Target, a ryanodine receptor Ryr domain-containing protein (possibly a single domain of it): MKSSPRKIARTAHDAIRRFNLILGDTDTLWKEEPEKVKRVWTKHVTYIIDHPDSDARTVHELWRNYKEGEGWIFGEDKSRDEKTHPCLTSYDELHEIEKMKYYIFIETVLEQSK

Starting binder, a nanobody (VHH): QVQLQESGGGLVQAGGSLRLSCAASGRTSGVLIMGWFRQAPGKEREFVAAVRVVYGNTYYADSVKGRFTISRDNAKNTVFLQMNSLKPEDTAVYYCAGRKESRGYDRPEEYDYWGKGTQVTVSS

Modelled complex:
């Protein structure tokens, strides 16, 4: 039995959280994420399953599409009050560490969907 | 390598309705925004409506808000424009467009793929 897209989303979320912890960042646990956020992660997983040739650039654009649809814009500092995020740039302008998170995400989804 | 094919245009009396369709084919993976633009004779191509095809956010030009509805059939890579309460000033060639870049939605120069257009004529 293949894992559900939601279960895969949880696994991918945990992989990214553990990567961020190594970098010294503390992230929200999956169980503490709002349902809306869990649905977005699940939707991204479903997209990759349906389009297994997706690359990091495409997944970054999916995330930007979501954020900009919610009214977020580029800002050098992340701010919930002003809806700014430093990664709302083109893929090519991302720091390599941010690109690595997409590689981890995609590979986790593809491996778990086998 | 995305092909867009519009259909549903025609002649309609003022106050009437039309439903435009845009079918996307080819390598549609990664097309994240689809939109409708229109061009009347002697005028520049203007924004009508757009949809973020994965998340469903919709955007409309002020001149069509409340009268036009953009929607998508996710299974068929098809976008629709339901045009109600049509006015003679809605007469134009309507173009379907698609793009892979997420920033923006209302500038025609930022769209990557274009259909050939379908004529909508609204008589008084």
């Amino acid at each position: 039995m293949k894992s559900s897209p939601r279960k895969i989303a949880r696994t991918a979320h945990d992989a990214i959280r553990r990567f961020n912890l190594i970098l010294g960042d503390t992230d929200t646990l999956w169980k503490e994420e709002p349902e809306k956020v869990k649905r977005v992660w699940t939707k991204h997983v479903t997209y990759i399953i349906d389009h297994p040739d997706s690359d990091a650039r495409t997944v970054h654009e999916l995330w930007r599409n979501y954020k900009e649809g919610e009214g977020w814009i580029f800002g050098e500092d992340k701010s919930r009050d002003e809806k700014t995020h430093p990664c709302l740039t083109s893929y090519d302008e991302l720091h390599e560490i941010e690109k690595m998170k997409y590689y981890i995400f995609i590979e986790t989804v593809l491996e778990q969907s086998k | 390598q995305v092909q867009l094919q519009e259909s549903g245009g025609g002649l309609v009396q003022a106050g009437g309705s039309l439903r435009l369709s845009c079918a996307a084919s080819g390598r549609t993976s990664g097309v994240l925004i689809m939109g409708w633009f229109r061009q009347a004779p002697g005028k520049e191509r203007e924004f009508v409506a757009a949809v973020r095809v994965v998340y469903g956010n919709t955007y409309y030009a002020d001149s069509v808000k409340g009268r036009f509805t953009i929607s998508r059939d996710n299974a068929k890579n098809t976008v629709f424009l339901q045009m109600n309460s049509l006015k003679p000033e809605d007469t134009a060639v309507y173009y379907c467009a698609g793009r892979k870049e997420s920033r923006g939605y209302d500038r025609p120069e930022e769209y990557d793929y274009w259909g050939k257009g379908t004529q909508v004529t609204v008589s008084s």

The site was largely helical, comprising target Val40, Lys43, His44, Tyr47, Arg57, Thr58, Glu61, Leu62, Arg64, Asn65, Tyr66, Glu68 and Gly69, with His51, Asp53 and Ser54 in loops. The nanobody engaged it through all three CDR loops. Numbering is sequential along each chain and follows no antibody scheme.

All structures and outcomes were computed rather than measured, with each effect inferred by comparing modelled interfaces. Each candidate was built on the current lead, initially the starting binder, and judged against it.

## Candidate 1

With isoleucine in place of the binder's Leu32 in CDR1, predicted affinity fell. Leu32 had rested against target Glu61, Leu62 and Asn65, whereas the variant could not be placed reliably. Isoleucine is similarly hydrophobic but branches nearer the backbone, so shape probably mattered. The swap was dropped.

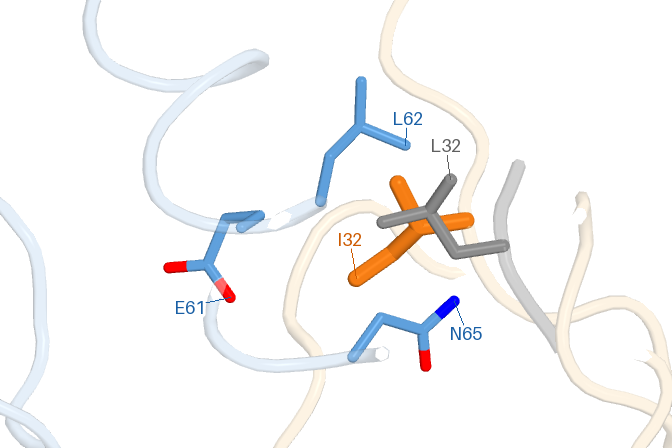
Isoleucine (new, orange) in place of Leu32 (old, gray), with target Glu61, Leu62 and Asn65 in blue. In every panel, a dashed line is a polar contact in that particular model; the text goes by what most predictions agree on, which may be fewer bonds.

## Candidate 2

When lysine was introduced in place of Arg103 in CDR3, binding was predicted to improve. The backbone hydrogen bond to target Glu68 survived, but arginine's salt bridge and packing with that residue were lost. Elsewhere, binder Leu32 reached target Tyr47. These contacts did not readily explain the gain. This candidate became the current lead.

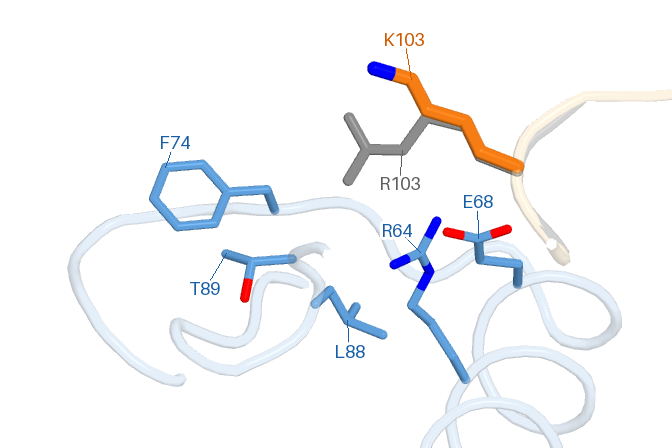
Lysine in place of Arg103, with target Arg64, Glu68, Phe74, Leu88 and Thr89.

## Candidate 3

Carrying asparagine in place of Arg52 and leucine in place of Tyr59, both in CDR2, the modelled complex appeared far less stable. Arg52 had lain against target Asn65, Glu68 and Gly69, while Tyr59 only grazed Gly69. The variant's position was uncertain. Asparagine may have been too short, but the swaps could not be separated, and neither was kept.

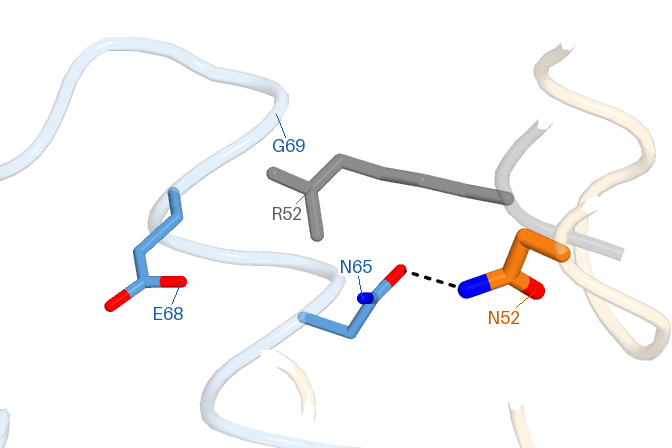
Asparagine in place of Arg52, with target Asn65, Glu68 and Gly69.

## Candidate 4

With isoleucine in place of Arg27 in CDR1 and threonine in place of Ser102 in CDR3, affinity was expected to decrease sharply. Arg27 had only brushed target Asp53, but Ser102 had hydrogen-bonded to Glu61 and sat against Arg64 and Asn65. No dependable complex emerged. Threonine's branching may have crowded that spot, although either swap could have been responsible. Both were discarded.

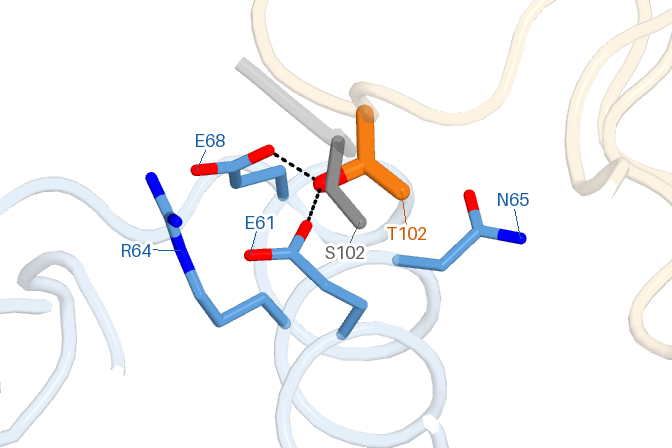
Threonine in place of Ser102, with target Glu61, Arg64, Asn65 and Glu68.

## Candidate 5

For the variant with asparagine in place of Val54 in CDR2 and tyrosine in place of Lys100 in CDR3, predicted affinity fell steeply. Val54 had nestled among target Lys43, Tyr47 and Leu62, while Lys100 scarcely met Glu61. The variant had no well-defined placement. A polar amide may have suited valine's largely nonpolar surroundings poorly, but its effect was not isolated. The current lead stood.

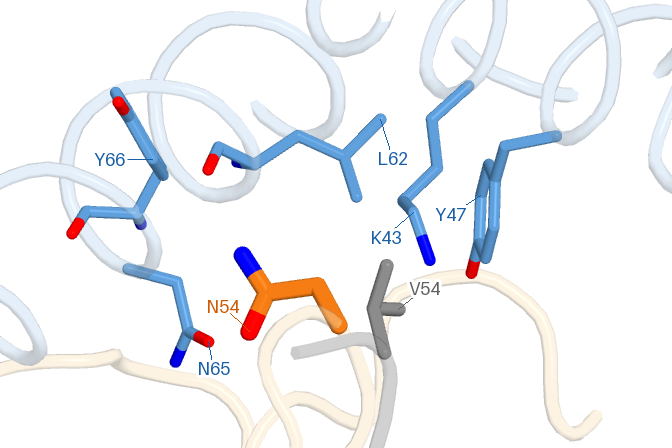
Asparagine in place of Val54, with the variant laid onto the earlier pose beside target Lys43, Tyr47, Leu62, Asn65 and Tyr66.

## Candidate 6

Introducing tryptophan in place of Tyr55 in CDR2 greatly improved predicted binding. Tyrosine had contacted target Lys43, Asn65 and Tyr66 and hydrogen-bonded to His44. Tryptophan kept that packing, extended it to Val40, His44 and Leu62, and exchanged the His44 hydrogen bond for one to the Leu62 backbone. Binder Val54 also gained a backbone hydrogen bond to target Lys43. The larger indole probably filled the space between the helices more completely. This candidate became the current lead.

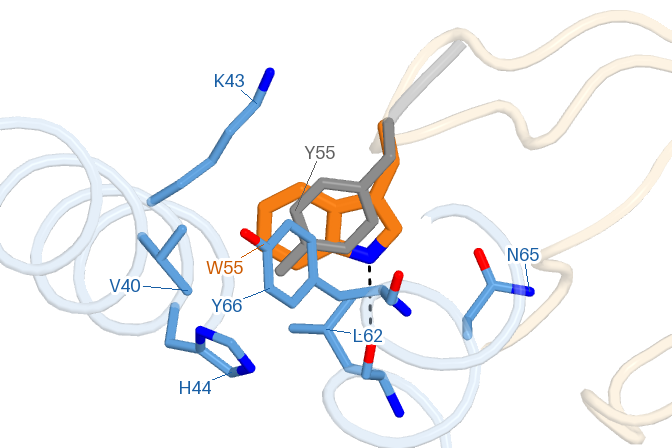
Tryptophan in place of Tyr55, with target Val40, Lys43, His44, Leu62, Asn65 and Tyr66.

## Candidate 7

Carrying proline in place of Arg52 and aspartate in place of Glu101 in CDR3, the complex appeared much less stable in the prediction. Proline made no lasting contact where arginine had met target Asn65, Glu68 and Gly69. The shorter Asp101 lost the salt bridge to target Arg64 yet stayed near the like-charged Glu61. Among other shifts, binder Trp55 traded its bond to the Leu62 backbone for one to His44, and Lys103 formed a salt bridge with target Glu68. Either swap could have caused the decline, and neither was retained.

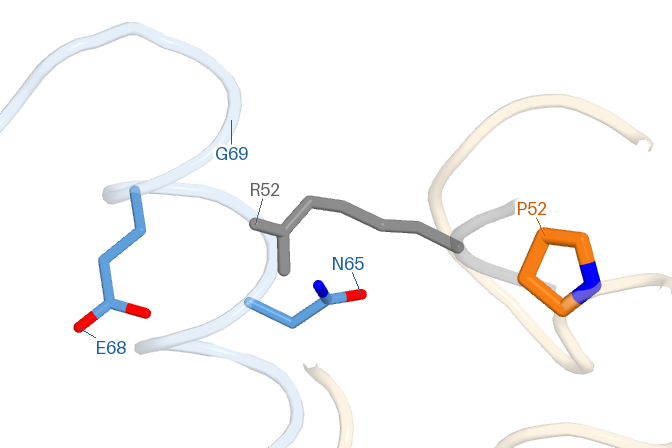
Proline in place of Arg52, with target Asn65, Glu68 and Gly69.

## Candidate 8

With glutamate in place of the binder's Ser102, affinity was expected to drop markedly. Serine had hydrogen-bonded to both the side chain and the backbone of target Glu61, whereas the variant could not be positioned with confidence. Repulsion from target Glu61 and Glu68 was a plausible cause. The swap was rejected.

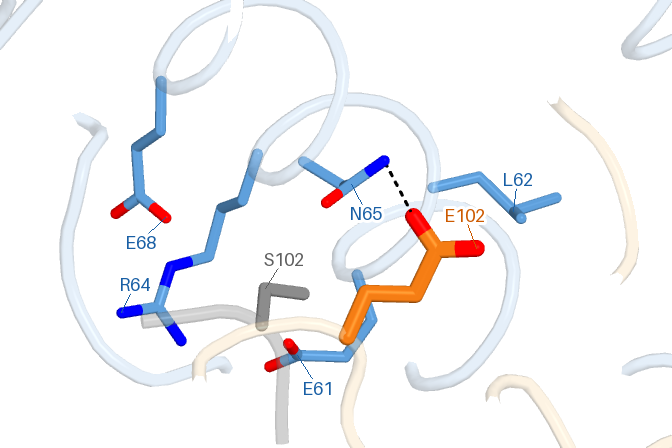
Glutamate in place of Ser102, with target Glu61, Leu62, Arg64, Asn65 and Glu68.

## Candidate 9

For the variant with glycine in place of Leu32 and phenylalanine in place of Ile33, both in CDR1, computed affinity fell heavily. Leu32 had covered target Glu61, Leu62 and Asn65, while Ile33 only skimmed Asn65. No reliable arrangement was found. Glycine removed a packing side chain, and phenylalanine may have crowded the loop, but their effects were inseparable. Both swaps were dropped.

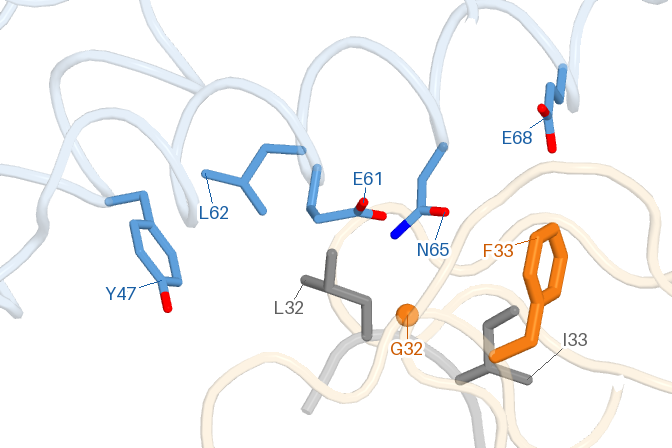
Glycine in place of Leu32 and phenylalanine in place of Ile33, with target Tyr47, Glu61, Leu62, Asn65 and Glu68.

## Candidate 10

When proline was introduced in place of Ser29 in CDR1, with tyrosine in place of Trp55, predicted binding weakened greatly. Proline did not sustain serine's contact with target His51. Tyrosine hydrogen-bonded to His44 but gave up the packing against Val40 and His44 and the bond to the Leu62 backbone. Binder Val54 also lost its hydrogen bond to target Lys43. This largely reversed the contact changes of candidate 6, though proline may have contributed to the decline. The current lead was unchanged.

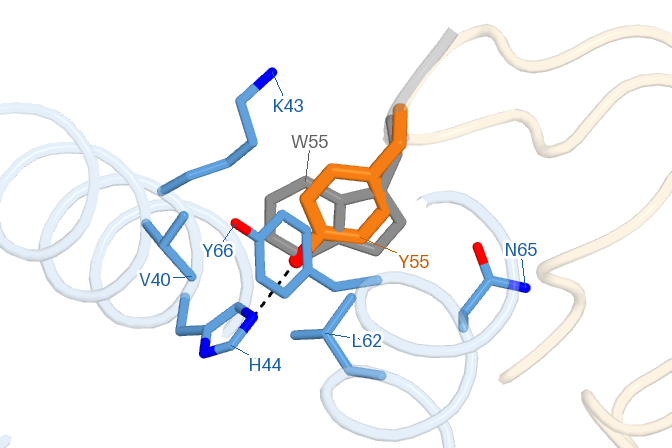
Tyrosine in place of Trp55, with target Val40, Lys43, His44, Leu62, Asn65 and Tyr66.

## Candidate 11

Carrying glutamine in place of Arg52 and leucine in place of Ser102, the modelled complex appeared more stable. Glutamine left target Glu68 and Gly69 but stayed against Asn65 and hydrogen-bonded to its backbone. Leucine gave up serine's bonds to Glu61, lay against Asn65 and Glu68, and bonded to Asn65 through its own backbone.

Binder Lys100 gained a backbone hydrogen bond to target Asn65, and both Lys100 and Glu101 settled against target Glu61. Meanwhile, binder Leu32 lost contact with Asn65, and Val54 with Lys43. The new bonding around Asn65 may have outweighed these losses, but neither swap could be credited alone. Both entered the current lead.

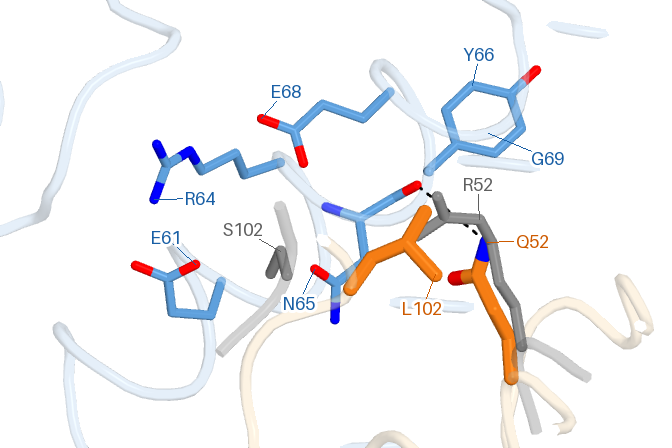
Leucine in place of Ser102 and glutamine in place of Arg52, with target Glu61, Arg64, Asn65, Tyr66, Glu68 and Gly69.

## Candidate 12

With tyrosine in place of the binder's Trp55 as the sole swap, affinity was expected to decrease sharply. Tyrosine hydrogen-bonded to target His44 but lost the packing against Val40, His44 and Asn65 and the bond to the Leu62 backbone. A new contact between binder Leu32 and target Thr58 evidently did not compensate. Tryptophan was retained.

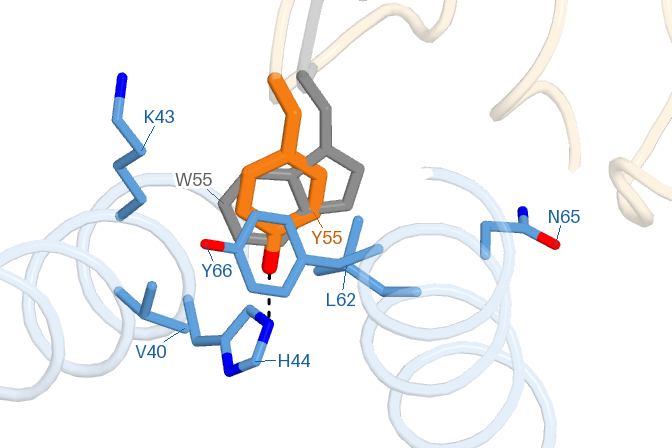
Tyrosine in place of Trp55, with target Val40, Lys43, His44, Leu62, Asn65 and Tyr66.

## Candidate 13

For the variant with isoleucine in place of Gly30 in CDR1, predicted affinity fell steeply. Glycine had only lightly touched target Tyr47 and Thr58, yet the variant's placement became unreliable. The position may have lacked room for a bulky side chain, or the loop may have needed glycine's flexibility. The swap was discarded.

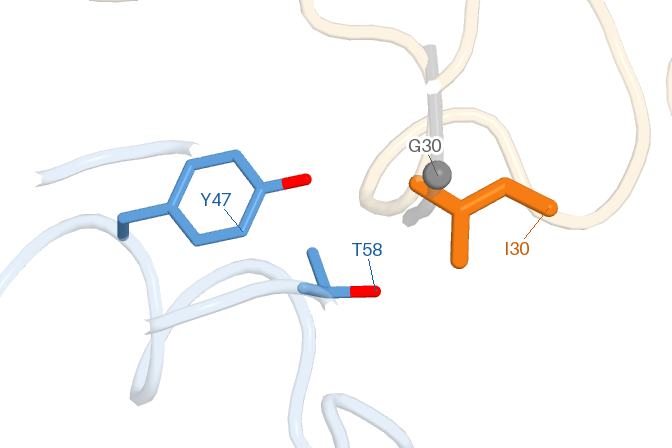
Isoleucine in place of Gly30, with the variant laid onto the earlier pose beside target Tyr47 and Thr58.

## Candidate 14

When asparagine was introduced in place of the binder's Arg27, predicted binding stayed about the same. Asparagine hydrogen-bonded to target Asp53, which arginine had merely grazed, but binder Ser29 lost its own bond to Asp53. The exchange apparently cancelled out, and the current lead stood.

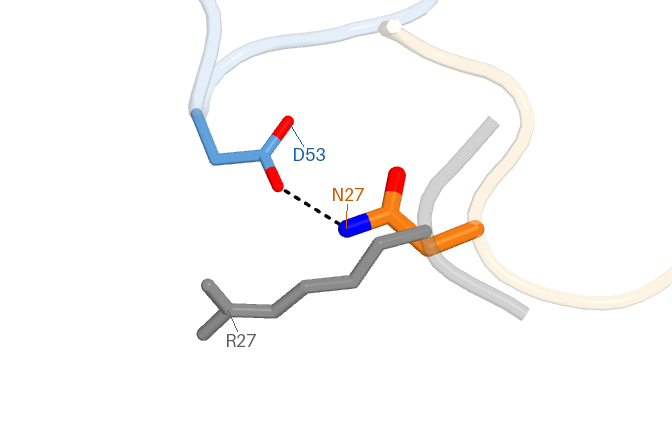
Asparagine in place of Arg27, with target Asp53.

## Candidate 15

Carrying glutamine in place of the binder's Leu102, the modelled complex appeared far less stable. Glutamine hydrogen-bonded to target Asn65 and Glu68 where leucine had packed, and its backbone bond moved from Asn65 to Glu61. Binder Lys100 lost its hold on target Glu61 and Asn65, although Val54 regained its bond to target Lys43. The new polar contacts probably could not repay the lost packing and CDR3 support. Leucine was kept.

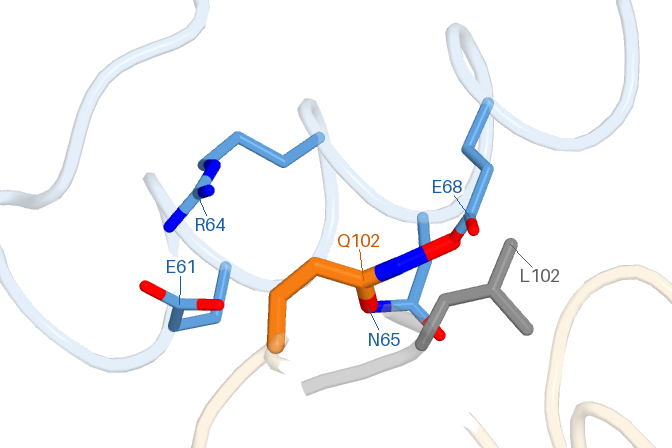
Glutamine in place of Leu102, with the old binder laid onto the new pose beside target Glu61, Arg64, Asn65 and Glu68.

## Candidate 16

With asparagine in place of the binder's Lys103, affinity was expected to stay level. Lysine had sat near the like-charged target Arg64, while asparagine removed that charge and hardly reached Glu68. Neither side chain seemed to contribute much, and the swap was not adopted.

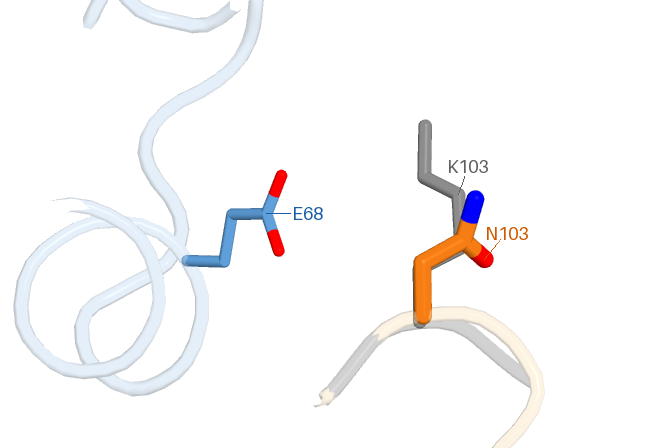
Asparagine in place of Lys103, with target Glu68.

## Final design

The best design was candidate 11, which differed from the start at Gln52, Trp55, Leu102 and Lys103. Its interface was modelled with confidence, and its predicted binding was far stronger than that of the starting nanobody.

Final sequence: QVQLQESGGGLVQAGGSLRLSCAASGRTSGVLIMGWFRQAPGKEREFVAAVQVVWGNTYYADSVKGRFTISRDNAKNTVFLQMNSLKPEDTAVYYCAGRKELKGYDRPEEYDYWGKGTQVTVSS

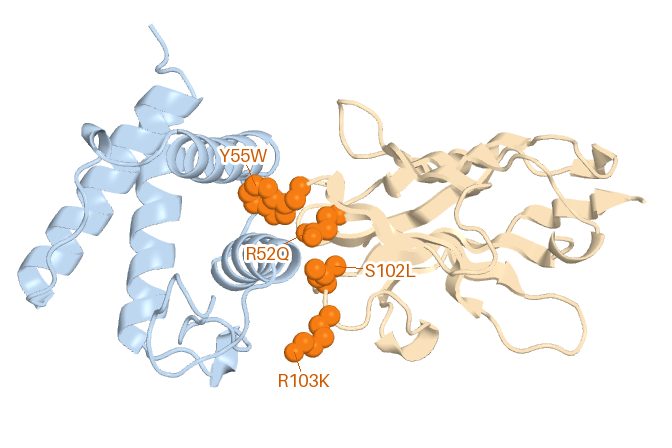
The whole final complex, with the target in pale blue, the binder in pale orange and the side chains that differ from the start as orange spheres.

## What the target wants from a binder

The predictions most clearly favored tryptophan over tyrosine at binder position 55, among target Val40, Lys43, His44, Leu62, Asn65 and Tyr66. Beside it, Leu32 and Val54 supplied nonpolar cover for target Tyr47 and Leu62, and even isoleucine was disfavored at position 32.

Around target Asn65, they favored glutamine at binder position 52 together with leucine at 102, supported by a backbone hydrogen bond from Lys100. Binder Glu101 supplied the salt bridge to target Arg64. Positions 27 and 103 were more permissive, each accepting asparagine with little predicted change.

The predictions argued against glutamate or glutamine at position 102 and against isoleucine in place of Gly30. Proline at 29 or 52, asparagine at 52 or 54, aspartate at 101 and threonine at 102 appeared only in unfavorable pairs, so the evidence against each was weaker. Overall, they favored close-fitting nonpolar side chains backed by main-chain hydrogen bonds.